# Nanobody variants against the bacterial cell division protein DedD

Target sequence: MSKRPTWDAYFLGLMHEVSKRATCDRGRSGCIVVQGKQIVCSGYVGSPPGLPHCDEVGHLMKKITDGAGNASDHCLRTIHAEQNAIAQAARHGISLEGATLYCRMEPCRRCAMLIMASGVKRVVCEKRYHSGQETREMFSAGGITLEVIEDVVLGYE

Starting nanobody, numbered sequentially along the chain: AVQLQASGGGFVQPGGSLRLSCAASGFLDDINYMGWFRQAPGKEREFVSAILPGVDIPYYADSVKGRFTISRDNSKNTVYLQMNSLRAEDTATYYCAAAEGLSVSPDKFDYWGQGTQVTVSS

A model of the two together, with the target as the first chain:
């Protein structure tokens, strides 16, 4: 094996390290955004600055039903890693046009809309989100490449 | 071209352990994954585990999480699968595979080794 990881493997490793900073134990996720082999911003799951984190005061849980009728529990206290990364880019005046975004889970509908609007063109994630059909449809329509590492679990039903 | 050689299969009783090895040779610079698939008689080949070389991030099928451990010898081009708490449903031919792509789907793996038989029976 080569000692040097591929670029995608390298950035996935860095995304895992960023994930360690997450402040919600229901899903410690991180996000890295890359242009031209440079990390231009990052984010991890956490409450907005100035508000308490889930690790401090507990979760704000709500049951959310998706468009396919599937119900799931969501913590509403925190900002998703993808959202935090995009917000940081906006705060620092960083363009994400043409970027690749690395994250743990397939982005939810709202994160996908922000990713599309930001000019990101490629998303790499580790797992399918069980309610992720809308994201797949939106990215396909918007010409955004979605690569899911554990897609084999979904692909052989 | 990449060549893969799997070994370590055998017969074991339920609850037992086996360790599979996969030695890789050839041009490995573009390989994103090395890992294991399995195929039981009458079933399709299914993903078991894979590891991202260089950063050693492991991925596991849900059916083997907590029982199987994938690892890599940093000084060798060898990937190991430690299989603990084996069950009858783990009986299958196990294949070592490597991929240049990011998906762990069997149709996205570019290189395949010979199978090694694992039989779990009382």
């Amino acid at each position: 094996m080569s000692k040097r990881p591929t670029w995608d493997a390298y950035f996935l490793g860095l995304m895992h390290e960023v994930s360690k900073r997450a402040t919600c134990d229901r899903g410690r996720s991180g996000c890295i955004v890359v242009q031209g082999k440079q990390i231009v911003c990052s984010g991890y799951v956490g409450s907005p600055p100035g508000l308490p984190h889930c690790d401090e005061v507990g979760h704000l849980m709500k049951k959310i039903t998706d468009g396919a009728g599937n119900a799931s529990d969501h913590c509403l206290r925190t900002i998703h890693a993808e959202q935090n990364a995009i917000a940081q880019a906006a705060r620092h005046g960083i363009s994400l046009e043409g970027a690749t975004l690395y994250c743990r889970m397939e982005p939810c509908r709202r994160c996908a809309m922000l990713i599309m609007a930001s000019g990101v063109k490629r998303v790499v994630c580790e797992k399918r989100y069980h309610s992720g059909q809308e994201t797949r449809e939106m990215f396909s329509a918007g010409g955004i490449t979605l690569e899911v590492i554990e897609d084999v679990v979904l692909g052989y039903e | 071209a990449v060549q893969l050689q799997a070994s370590g299969g055998g017969f074991v009783q339920p609850g037992g352990s086996l360790r599979l090895s996969c030695a890789a040779s050839g041009f490995l610079d573009d390989i994103n994954y090395m890992g294991w698939f399995r195929q039981a008689p009458g079933k399709e080949r299914e993903f078991v585990s894979a590891i991202l070389p260089g950063v050693d991030i492991p991925y596991y099928a849900d059916s083997v999480k907590g029982r199987f451990t994938i690892s890599r010898d940093n000084s060798k081009n060898t990937v190991y699968l430690q299989m603990n708490s084996l069950r009858a449903e783990d009986t299958a031919t196990y294949y070592c595979a490597a991929a240049e792509g990011l998906s762990v789907s069997p149709d996205k793996f570019d290189y395949w080794g010979q199978g090694t038989q694992v039989t779990v029976s009382s």

All structures and binding outcomes here are predictions, with no measurements behind them.

## 1. p.Ser103Thr

Binder Ser103, in CDR3, only grazed target Val148, Ile149 and Asp151. With threonine there, predicted binding was essentially unchanged. Thr103 hydrogen-bonded to the backbone of target Val148, but binder Tyr33 lost its packing against target Ile149, perhaps offsetting the gain. The start remained the incumbent.

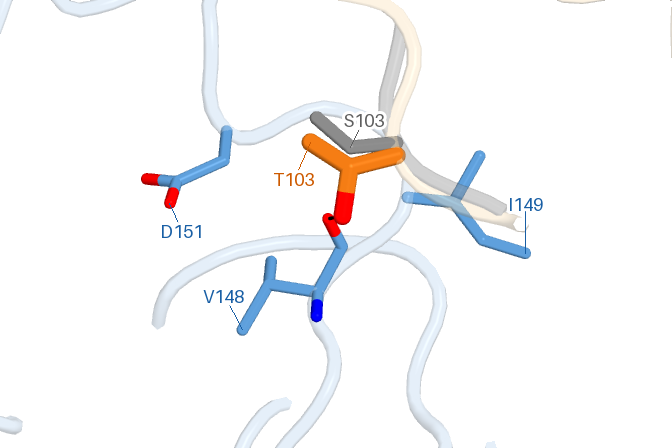
p.Ser103Thr, with the old side chain gray, the new one orange, and target Val148, Ile149 and Asp151 blue. Here and below, any dashes link polar atoms that lie close in one sampled model; only those that persist from model to model count as bonds in the text.

## 2. p.Asp29Tyr/p.Leu52Tyr

Tyrosines replaced CDR1 Asp29, which brushed target Thr6, and CDR2 Leu52, which rested against target Ala9 and Leu12. The design was predicted to bind worse. It had no reliable pose; crowding of the target helix by Tyr52 was one possible cause.

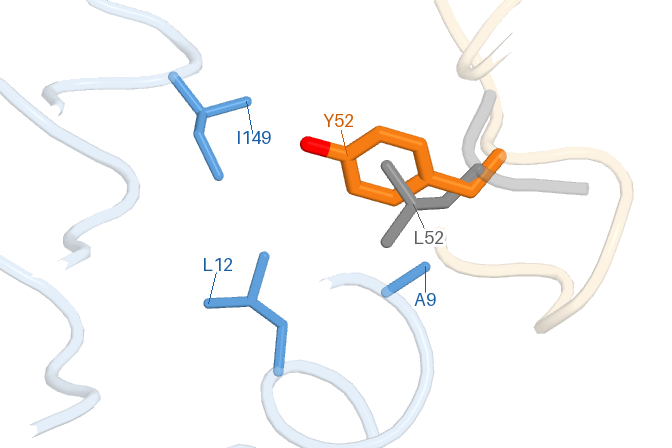
p.Leu52Tyr beside target Ala9, Leu12 and Ile149.

## 3. p.Ile57Thr

CDR2 Ile57 lay against Leu12 and His16 of the target helix. Threonine reduced predicted binding and left the pose uncertain. Shorter and more polar, it probably covered this surface poorly.

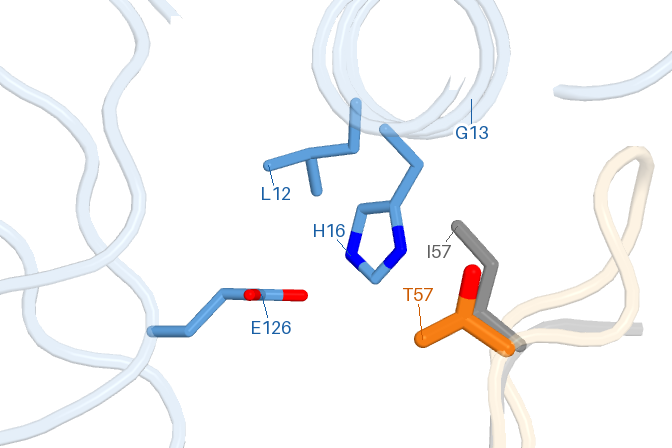
p.Ile57Thr overlaid on the earlier pose, with target Leu12 and His16.

## 4. p.Val104Leu/p.Ser105Arg

CDR3 Val104 shared a backbone hydrogen bond with target Ile149 and packed against that residue and Glu150, while binder Ser105 had no steady partner. The design was predicted to bind far better and became the incumbent.

Leu104 kept valine's contacts and Arg105 reached target Asp151, although binder Asn77 lost a hydrogen bond to the backbone of target Met1. A larger hydrophobic surface, a positive charge beside an acidic stretch, or both may have helped.

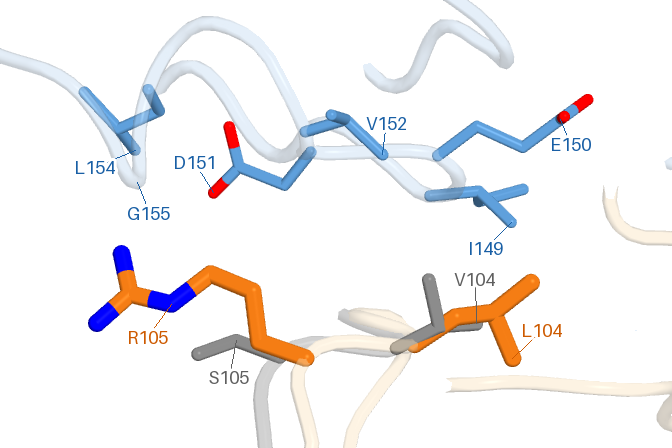
p.Val104Leu/p.Ser105Arg beside target Ile149, Glu150 and Asp151.

## 5. p.Leu104Val/p.Arg105Asn

Binder Leu104, against target Ile149 and Glu150, returned to valine, and Arg105, against target Asp151, became asparagine. The pair was computed to be unfavorable. Val104 kept the same partners, but Asn105 hardly reached the aspartate. Side-chain size and charge had again changed together, so either could have mattered.

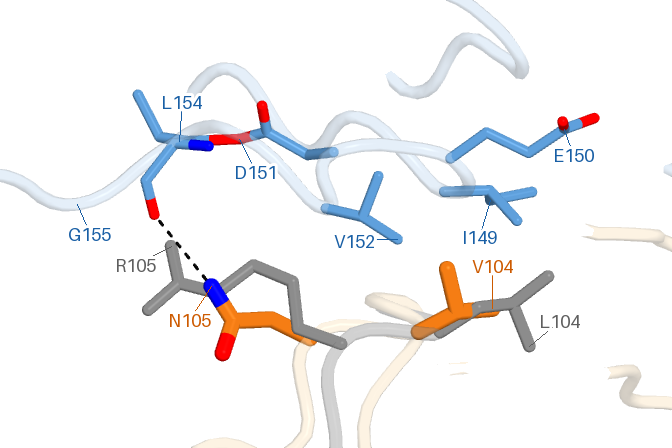
p.Leu104Val/p.Arg105Asn beside target Ile149, Glu150 and Asp151.

## 6. p.Asn32Ser/p.Leu102Lys

CDR1 Asn32 packed against and hydrogen-bonded to target Thr6, and CDR3 Leu102 sat against target Asp8 and Val124. With serine and lysine, predicted binding was greatly reduced. No dependable pose emerged. Serine may have been too short for the hydrogen bond, or lysine too costly to bury.

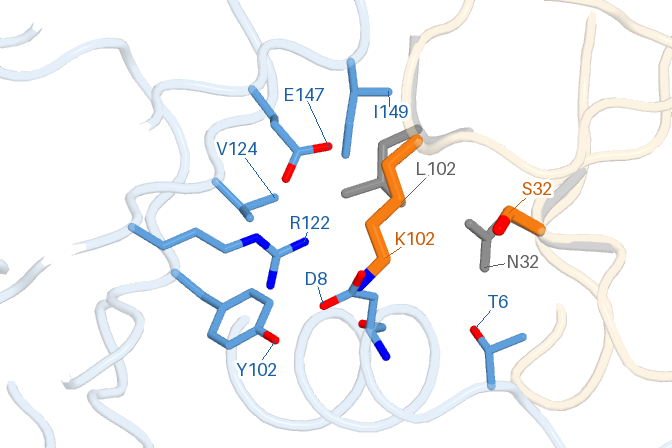
p.Asn32Ser/p.Leu102Lys overlaid on the earlier pose, with target Thr6, Asp8 and Val124.

## 7. p.Asn32Asp

Binder Asn32, the partner of target Thr6, became the similarly shaped aspartate. This design was predicted to bind worse. Asp32 kept both hydrogen bond and packing, while binder Arg105 lost its packing against target Asp151. Repulsion between the new carboxylate and nearby target Asp8 was a plausible cause.

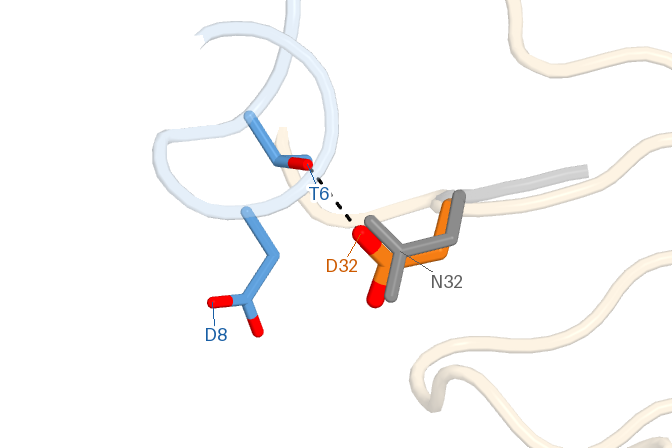
p.Asn32Asp beside target Thr6 and Asp8.

## 8. p.Leu102Tyr

Tyrosine replaced binder Leu102, which contacted both helical Asp8 and strand residue Val124 of the target. The change was computed to be strongly unfavorable. The nanobody could not be placed reliably, which suggested that a rigid, hydroxyl-bearing ring fitted leucine's space poorly.

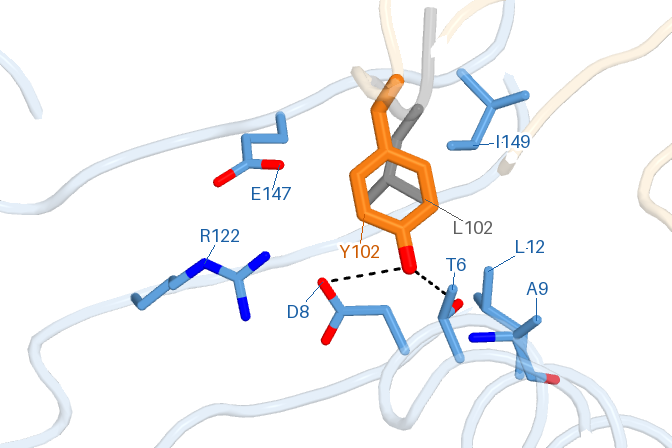
p.Leu102Tyr among target Asp8, Leu12, Arg122 and Ile149.

## 9. p.Ile57Val/p.Arg105Ser

Two binder residues were shortened: Ile57, against target His16, and Arg105, against target Asp151. Predicted binding was reduced. Val57 still met the histidine, whereas Ser105 only skimmed target Asp151 and Val152. That pointed toward the loss of arginine, without excluding a cost from valine.

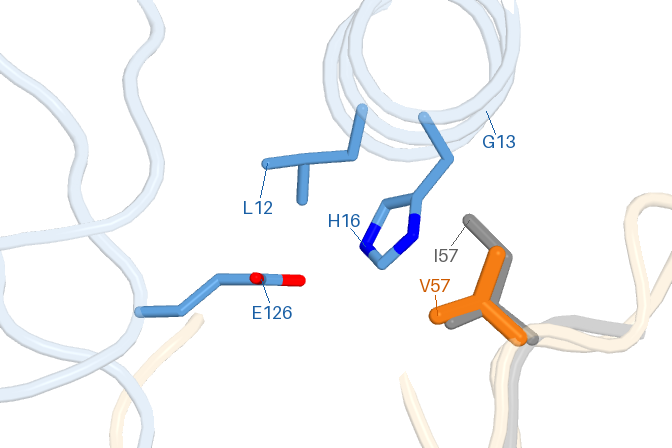
p.Ile57Val beside target Leu12, Gly13 and His16.

## 10. p.Val55Met/p.Arg105Met

Methionines replaced CDR2 Val55, which lay on target Pro5 and Ala9, and binder Arg105, which met target Asp151. The design was predicted to bind far worse. Met55 contacted target Pro5, Tyr10 and Gly13, and Met105 still met the aspartate. Since packing persisted, excess bulk at 55 or lost charge at 105 may have been responsible.

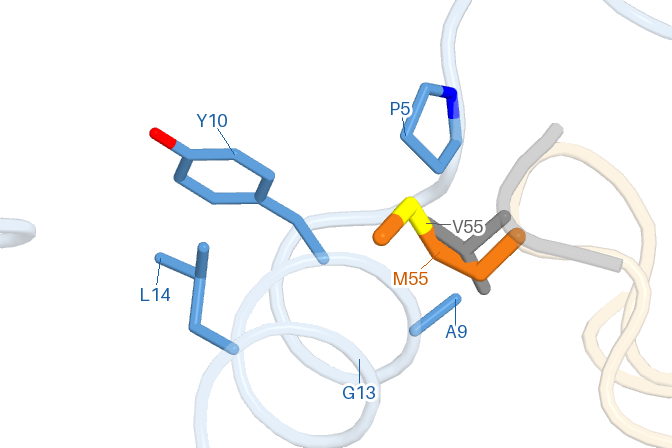
p.Val55Met beside target Pro5, Ala9, Tyr10 and Gly13.

## 11. p.Leu102Trp

Binder Leu102, against target Asp8 and Val124, became tryptophan. Predicted binding was sharply reduced. As with tyrosine, the pose was unresolved, consistent with a site too tight for aromatic rings.

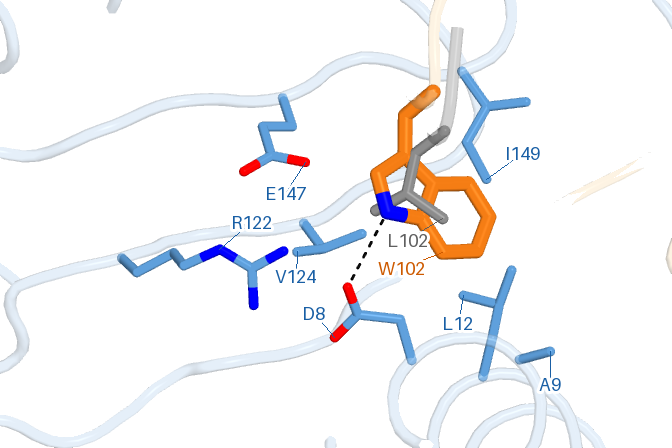
p.Leu102Trp among target Asp8, Leu12 and Val124.

## 12. p.Val55Ser/p.Leu104Phe

Binder Val55 contacted target Pro5 and Ala9, and binder Leu104 contacted target Ile149 and Glu150. With serine and phenylalanine, predicted binding was improved, and both were carried forward.

Ser55 only grazed target Gly13, while Phe104 preserved leucine's packing and backbone hydrogen bond. Binder Tyr59 and Arg105 stopped packing against target Ile149 and Asp151, respectively. The ring may have covered the target strand better, or serine may have eased the fit against the helix.

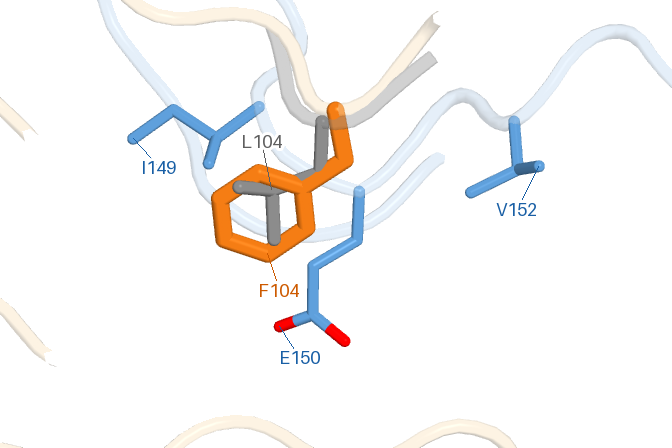
p.Leu104Phe beside target Ile149, Glu150 and Val152.

## 13. p.Pro53Leu

In the incumbent, CDR2 Pro53 made only glancing contact with target Pro5 and Ala9. Leucine was computed to be favorable, giving a new incumbent. Leu53 touched the same residues just as lightly, so contacts did not explain the gain. Removing proline's backbone constraint may have let the loop settle.

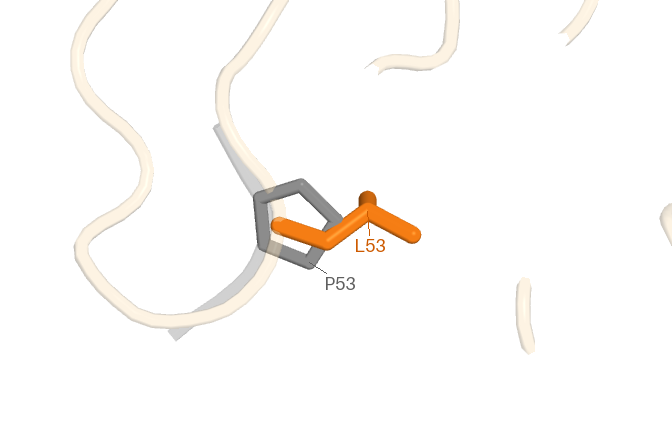
p.Pro53Leu, with no target residue close enough to draw.

## 14. p.Ser55Ile/p.Leu102Ile

Isoleucines replaced binder Ser55, which skimmed target Ala9 and Gly13, and Leu102, which sat against target Asp8 and Val124. The design was predicted to bind much worse.

Ile55 packed against target Pro5 and Ala9, Ile102 shifted to target Leu12, Glu147 and Ile149, and binder Tyr33 lost its packing against that Ile149. Branching near the backbone may have displaced residue 102, though bulk at 55 could also have hurt.

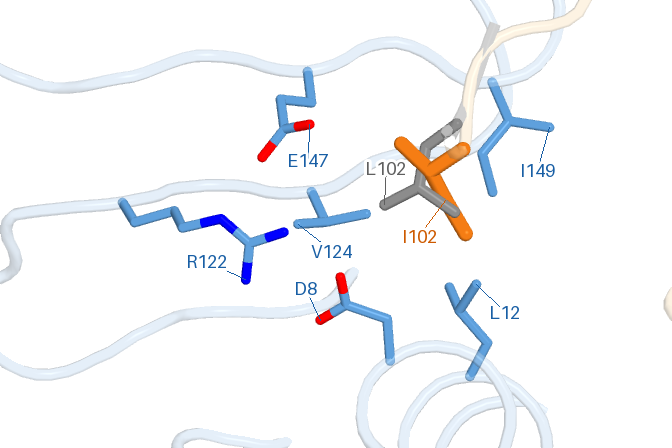
p.Leu102Ile among target Asp8, Leu12, Val124, Glu147 and Ile149.

## 15. p.Asn32Phe/p.Arg105Met

Binder Asn32 hydrogen-bonded to target Thr6, and binder Arg105 now rested on target Leu154. Phenylalanine and methionine together were computed to be highly unfavorable. There was no trustworthy pose, but losing a hydrogen-bonding amide or a positive charge could each have contributed.

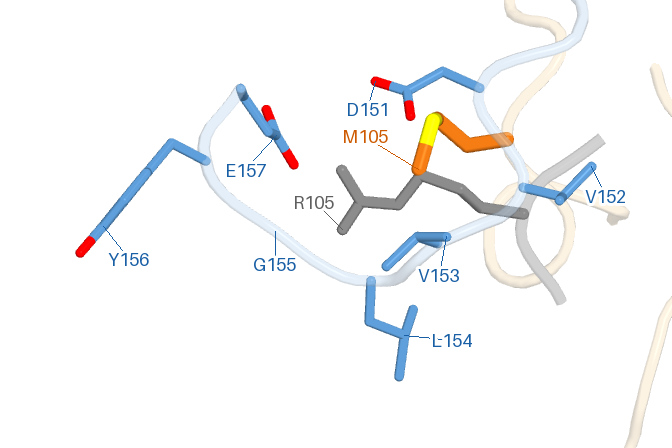
p.Arg105Met overlaid on the earlier pose, with target Asp151, Leu154 and Glu157.

## 16. p.Asp29Asn/p.Asp30Glu

CDR1 Asp29 lightly touched target Lys3 and Thr6, and binder Asp30 grazed only the latter. Asparagine and glutamate left predicted binding about the same, and the incumbent stayed. Contacts remained faint, suggesting that this edge of the interface tolerated conservative changes.

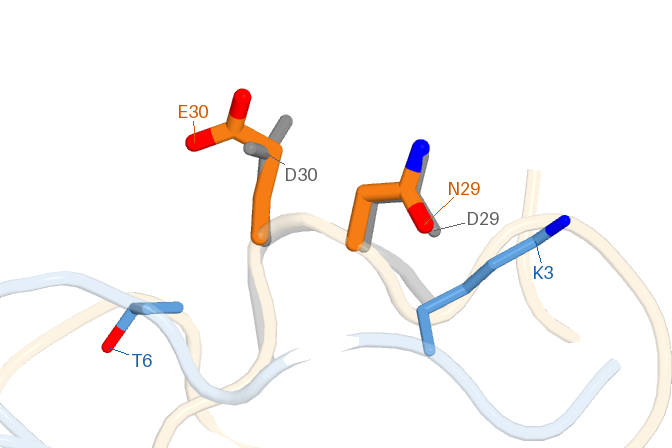
p.Asp29Asn/p.Asp30Glu beside target Lys3 and Thr6.

## 17. p.Ile31Arg/p.Arg105Met

CDR1 Ile31, which brushed target Thr6, became arginine, and binder Arg105, on target Leu154, became methionine. Predicted binding was greatly reduced. Arg31 remained marginal, and Met105 lay against target Val152. Every design that removed Arg105 had fared worse, hinting that its charge mattered, although each had carried a second change.

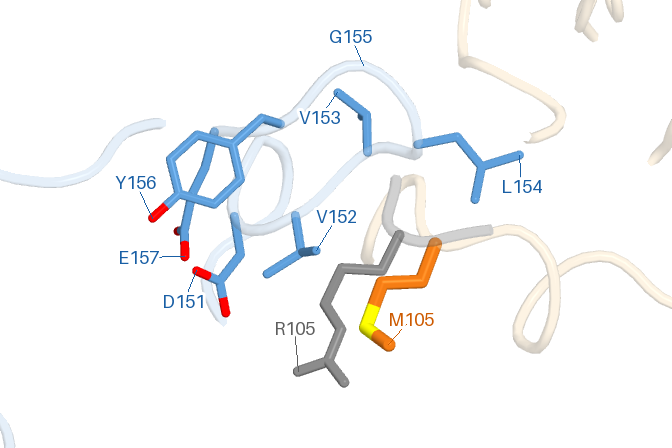
p.Arg105Met beside target Asp151, Val152 and Leu154.

## 18. p.Leu102Tyr/p.Asp107Thr

Tyrosine replaced binder Leu102, against target Asp8 and Val124, and threonine replaced CDR3 Asp107, which had no lasting target contact. The design was predicted to bind far worse. Its pose was uncertain. Tyr102 alone had behaved similarly in design 8, making it the likelier cause.

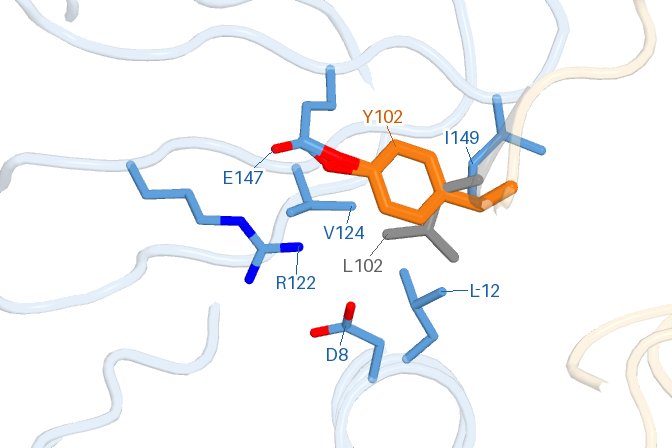
p.Leu102Tyr among target Asp8, Leu12 and Val124.

## What the predictions favored

Design 13 was the best overall, with a confidently modelled interface and predicted binding far better than the start. It carried p.Pro53Leu/p.Val55Ser/p.Val104Phe/p.Ser105Arg.

Final sequence: AVQLQASGGGFVQPGGSLRLSCAASGFLDDINYMGWFRQAPGKEREFVSAILLGSDIPYYADSVKGRFTISRDNSKNTVYLQMNSLRAEDTATYYCAAAEGLSFRPDKFDYWGQGTQVTVSS

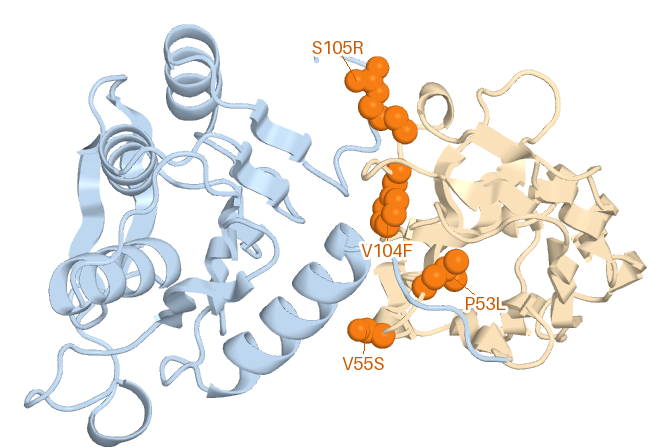
The final complex, with the target pale blue, the binder pale orange, and side chains differing from the start as orange spheres.

In CDR3, the predictions favored leucine at 102, against target Asp8 and Val124. They also favored a large hydrophobic residue at 104, backbone-bonded to target Ile149, and arginine at 105, near the target's acidic tail, although neither position was changed alone.

Along the target helix, they favored binder Leu52 and Ile57 for hydrophobic packing, leucine over proline at 53 and, alongside Phe104, a small residue at 55. Neutral Asn32 was the preferred partner for target Thr6. Binder Tyr33 packed against target Ile149, while binder Tyr59 and Asn74 hydrogen-bonded to target Glu126 and Ser2, respectively; these three were never varied.

Single changes argued for avoiding aromatic rings at binder position 102, threonine at 57 and a negative charge at 32. Paired changes argued less directly against lysine or isoleucine at 102, added bulk at 52 or 55, and giving up Arg105.